User: How does this nanobody sit on its target, a PEP-CTERM/exosortase system-associated acyltransferase from Zooshikellaceae?

Target: MMSADELGKHFRQYFRPVLAATHSLVVEAHRIRYDVYCKEMKFEDDPGNFMEIDEFDYYAQHGLISHKGSQSFCGCVRLVVPPLSNRFAKLPIEKHCSNAIDKNAIDISKMERGTFGEISRLAVRSQFRRRNTDAKTPSGAPPTKSSFQENERRHFPQLAVALYLTGAAIAMLNNIRHVFAMMEPRLAKHMNYQGIMFQQIGPAVDYHGIRAPYYINDKALFEGLPPVLHTLYTVIYEELREQFSPELSVHNLSHQEEITHNHLYGSK

Starting design: QLQLVESGGGLVQAGGSMRLSCAASGSITYQAFGWHRQAPGKQRELVAAISTLSTYYDDSVKGRFTISRDNTKNTVYLQMNSLKVEDTAVYYCARINLASDEADYWGQGTQVTVSS

Reply: All structures and outcomes here are computed predictions, with none measured in an experiment. Numbering is sequential along each chain.

In the binder's CDR1 loop, Tyr30 lies against target Asp102 and the loop from Gln200 to Pro203, while Gln31 meets target Asn104 and Ala105. In CDR2, Ser51, Thr52 and Leu53 contact target Gln199, Gln200 and Asn192, respectively. In CDR3, Arg95, Leu98 and Asp101 together reach target Asn104, Ala105, Tyr215 and Asn217.

User: What happens on changing binder leucine 98 to valine?

Reply: Leu98 rests on target Ala105 and Tyr215, and its backbone hydrogen-bonds to Asn217. The candidate is level by the score, so the starting design remains the template, the best so far. Valine keeps the bond and the Tyr215 contact while trading Ala105 for target Gln199, apparently an even exchange.

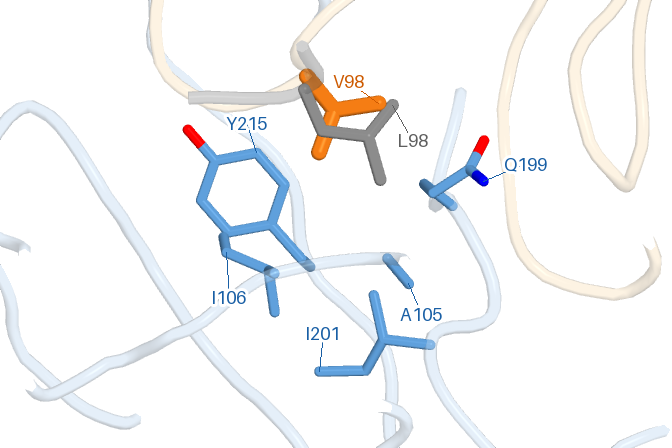
Leucine 98 (gray) to valine (orange), with target Ala105, Gln199 and Tyr215 in blue. Each close-up shows one of several predicted models, with close polar atoms joined by dashes; the text follows the consensus of the predictions, so the two can differ.

User: And tyrosine 30 to tryptophan?

Reply: Tyr30 covers target Asp102 and Gln200 through Pro203. The score is about the same, and the template stays. Tryptophan covers the same residues, so its larger ring probably adds little.

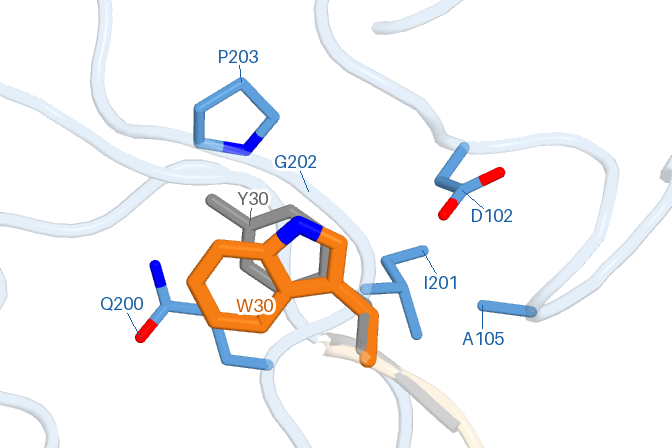
Tyrosine 30 to tryptophan, beside target Asp102 and Gln200 through Pro203.

User: What about tyrosine 30 to phenylalanine with leucine 98 to phenylalanine?

Reply: Tyr30 lies along the target's Gln200 loop, and Leu98 against target Ala105 and Tyr215. This candidate is far inferior by the score and is dropped. It has no reliable predicted placement, so contacts cannot show whether the lost hydroxyl, the added ring or both are responsible.

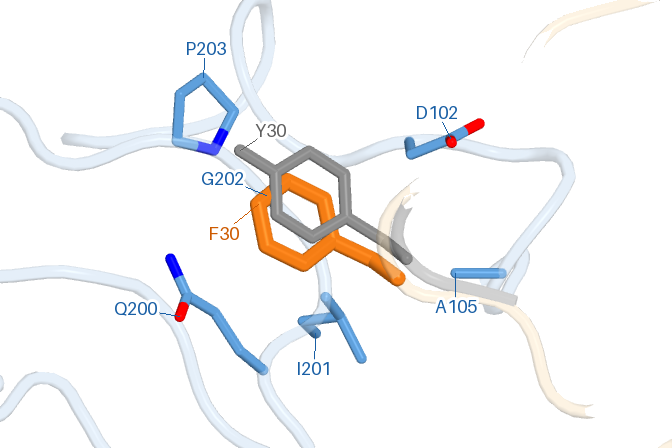
Tyrosine 30 to phenylalanine, overlaid on the template's pose near target Asp102 and Gln200 through Pro203.

User: How does alanine 99 to proline fare?

Reply: Ala99, in CDR3, only grazes target Ile106, Met111, His178, Tyr215 and Asn217. The candidate is superior by the score and becomes the template. Proline settles against target Ile106, and binder Leu53 gains contact with target Tyr214. The ring probably adds nonpolar contact while restraining CDR3.

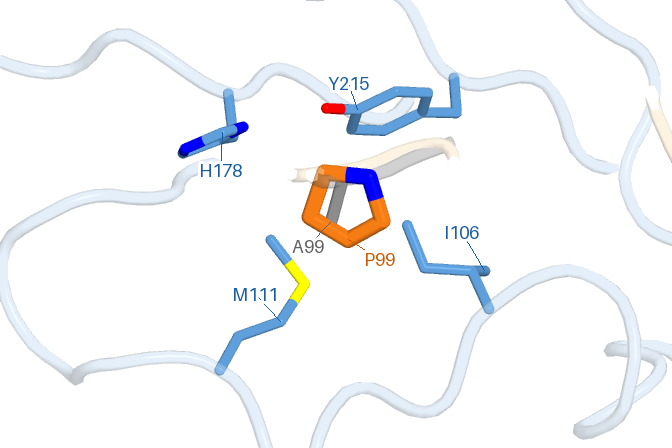
Alanine 99 to proline, among target Ile106, Met111, His178 and Tyr215.

User: And leucine 98 to tryptophan?

Reply: Leu98 now touches target Ala105, Ile106, Gln199 and Tyr215, with backbone hydrogen bonds to Tyr215 and Asn217. By the score, tryptophan is far inferior, so leucine stays. No dependable pose emerges, and the double ring may be too large for this space.

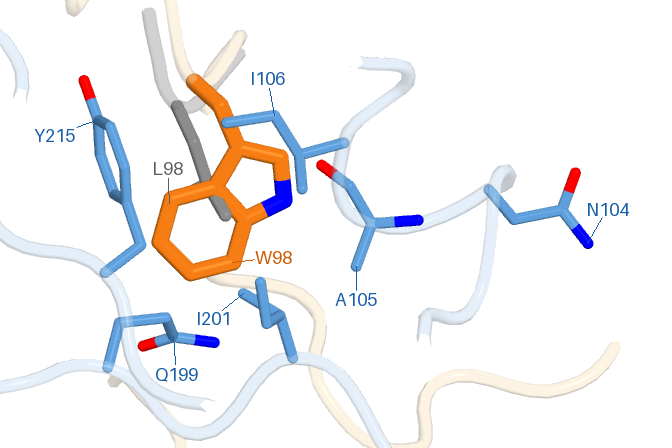
Leucine 98 to tryptophan, overlaid on the template's pose near target Ala105, Ile106, Gln199 and Tyr215.

User: What about proline 99 to leucine?

Reply: Pro99 leans on target Ile106. The candidate is far inferior by the score and is set aside. Its placement is uncertain, but leucine plausibly crowds the site while giving up proline's restraint.

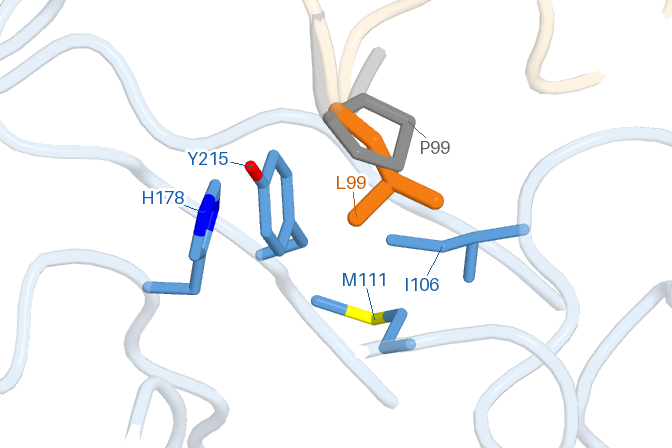
Proline 99 to leucine, overlaid on the template's pose near target Ile106, Met111, His178 and Tyr215.

User: Suppose serine 54 goes to arginine and leucine 98 to tyrosine?

Reply: Ser54, in CDR2, brushes target Asn192 and Met197, while Leu98 occupies the patch around target Tyr215. The pair roughly ties with the template and is not kept. Arginine lies against target Met197. Tyrosine touches target Ala105, Gln199, Ile201 and Tyr215 but lacks leucine's backbone bonds. A ring can apparently fit at 98, though the two changes may offset each other.

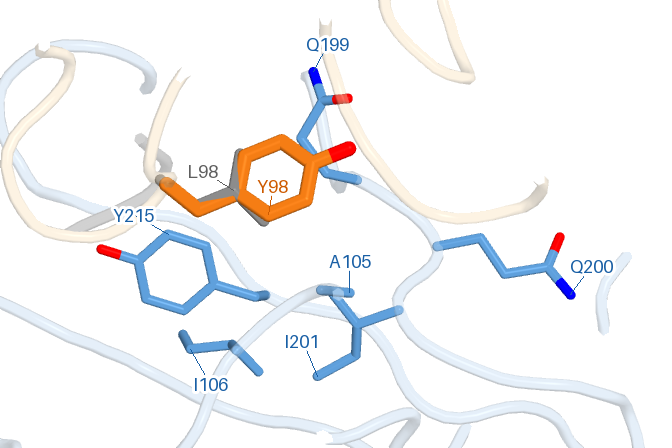
Leucine 98 to tyrosine, with target Ala105, Gln199, Ile201 and Tyr215.

User: And proline 99 to glycine?

Reply: The proline ring contacts target Ile106. Glycine is inferior by the score, so proline remains. Glycine only skims target Ile106, His178 and Tyr215, and despite some gains elsewhere, binder Thr52 loses its bond to target Gln200. Less packing and a looser loop are the likely costs.

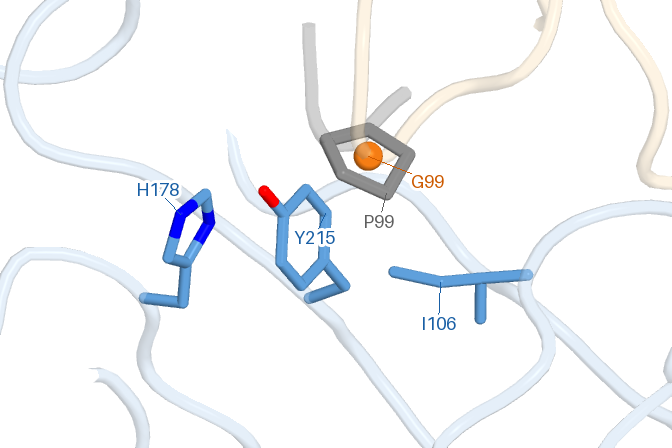
Proline 99 to glycine, near target Ile106, His178 and Tyr215.

User: What about tyrosine 30 to leucine with leucine 53 to isoleucine?

Reply: Tyr30 covers the target's Gln200 loop, its backbone bonding to Gln199, while Leu53 touches target Ala188, Asn192 and Tyr214. The result is far inferior by the score, and the template holds. The binder cannot be placed with confidence. Losing the flat ring may matter, but neither change is isolated.

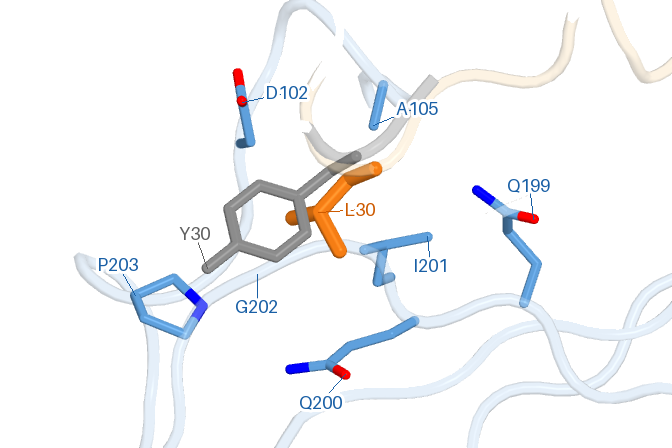
Tyrosine 30 to leucine, overlaid on the template's pose near target Asp102 and Gln199 through Pro203.

User: How does serine 51 to asparagine compare?

Reply: Ser51 hydrogen-bonds to target Gln199. The score is essentially unchanged, so serine stays. Asparagine keeps that bond and also rests against Gln199, suggesting that extra contact here is worth little.

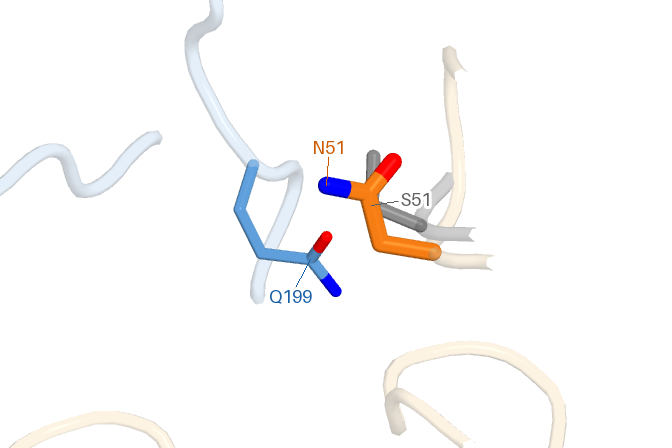
Serine 51 to asparagine, beside target Gln199.

User: And serine 51 to glycine with aspartate 101 to glutamine?

Reply: Ser51 bonds to target Gln199, while Asp101 bonds to target Asn217 and touches Lys219. This candidate is superior by the score, and both changes enter the template. Glycine scarcely reaches Gln199, and glutamine keeps only the Lys219 contact. The backbone of binder Pro99 gains a bond to target Asn217, as that of Leu98 loses its bond to target Tyr215. These contacts do not clearly explain the gain, and neither change can take the credit alone.

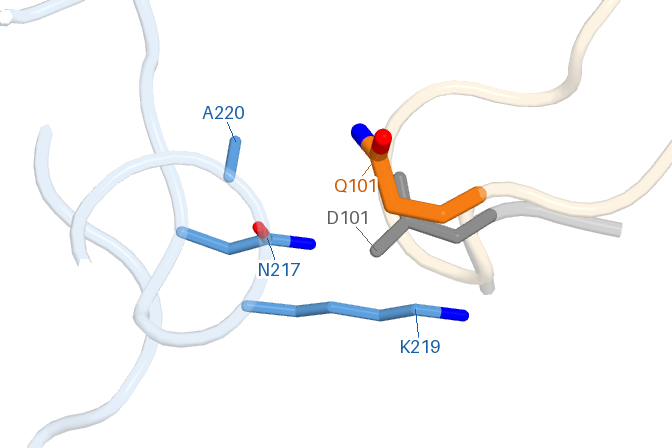
Aspartate 101 to glutamine, near target Asn217, Lys219 and Ala220.

User: What about tyrosine 56 to arginine?

Reply: Tyr56, in CDR2, has no consistent contact with the target. By the score, arginine is superior, and it joins the template. It forms a salt bridge with Glu223 on a target helix, so its reach and positive charge probably account for the gain.

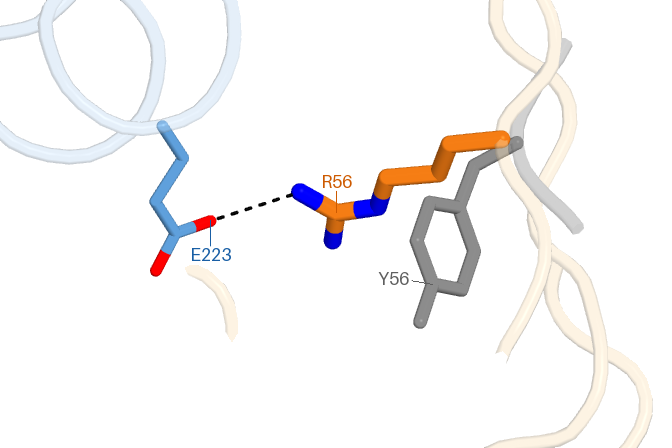
Tyrosine 56 to arginine, with target Glu223.

User: And arginine 95 to tyrosine?

Reply: Arg95 hydrogen-bonds to the backbone of target Asn104. The candidate is inferior by the score, so arginine is retained. Tyrosine makes no lasting contact, probably because its rigid ring cannot position a hydrogen-bond donor as flexible arginine does.

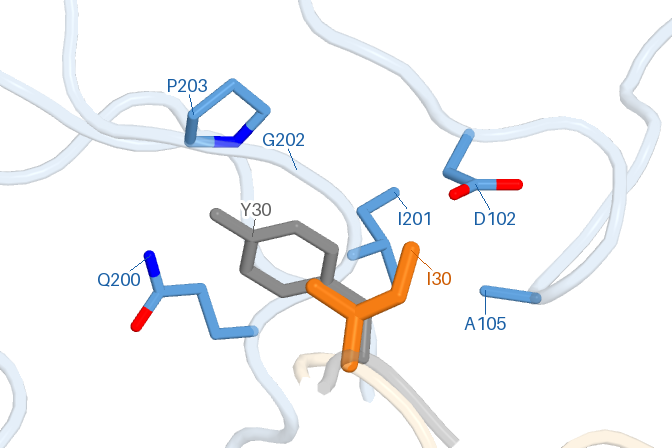
Tyrosine 30 to isoleucine, near target Asp102 and Gln200 through Pro203.

User: On that same template, what about tyrosine 30 to isoleucine with proline 99 to glutamine?

Reply: Tyr30 covers the target's Gln200 loop, while Pro99 touches target Ile106 and bonds to Asn217. The pair is far inferior by the score and is discarded. No trustworthy pose results. Losing either ring could be responsible, whereas arginine 95 to tyrosine isolates a single side chain.

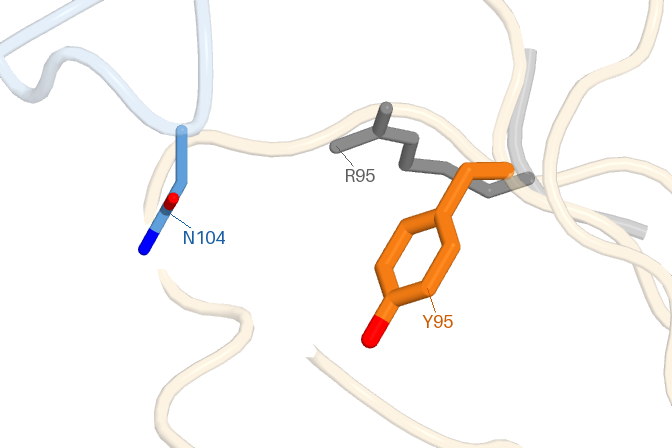
Arginine 95 to tyrosine, beside target Asn104.

User: How does tyrosine 30 to tryptophan fare on this template?

Reply: Tyr30 still lies against target Asp102 and Gln200 through Pro203. The candidate is again level by the score, and tyrosine stays. Tryptophan keeps those contacts and adds a backbone bond to target Gln199, but either ring seems to cover the surface adequately.

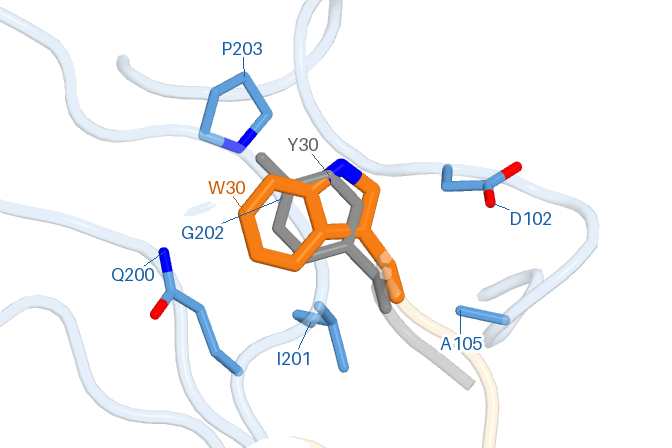
Tyrosine 30 to tryptophan, with target Asp102 and Gln200 through Pro203.

User: Which design is best overall, and what does this target want?

Reply: The best combines serine 51 to glycine, tyrosine 56 to arginine, alanine 99 to proline and aspartate 101 to glutamine. It is far superior to the start by the score, and its interface is confidently predicted.

Best design: QLQLVESGGGLVQAGGSMRLSCAASGSITYQAFGWHRQAPGKQRELVAAIGTLSTRYDDSVKGRFTISRDNTKNTVYLQMNSLKVEDTAVYYCARINLPSQEADYWGQGTQVTVSS

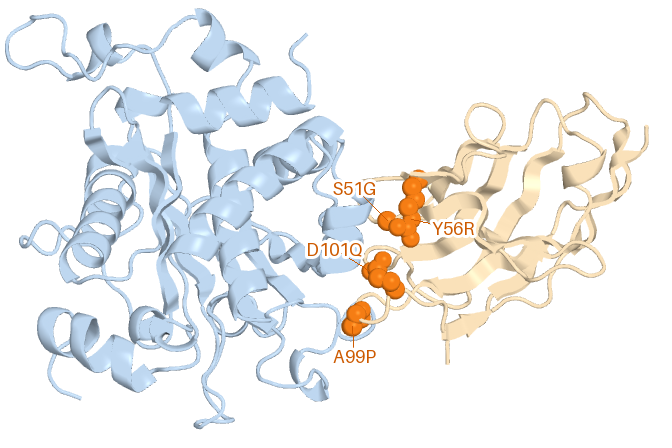
The whole complex, with the target pale blue, the binder pale orange and the changed side chains as orange spheres.

The predictions favor tyrosine or tryptophan at binder position 30, against the target's Gln200 loop, with binder Thr52 bonding to that loop and Leu53 resting on the target's Asn192 helix. They favor arginine at 56 for target Glu223 and at 95 for the backbone of target Asn104. In CDR3, they favor a moderate nonpolar side chain such as leucine at 98 against target Tyr215, followed by proline against target Ile106. Binder Gly51 and Gln101 are supported only as a pair.

They disfavor tryptophan at 98, leucine or glycine at 99, and tyrosine at 95. Phenylalanine, leucine and isoleucine at 30 also warrant caution, though each appears only alongside another change.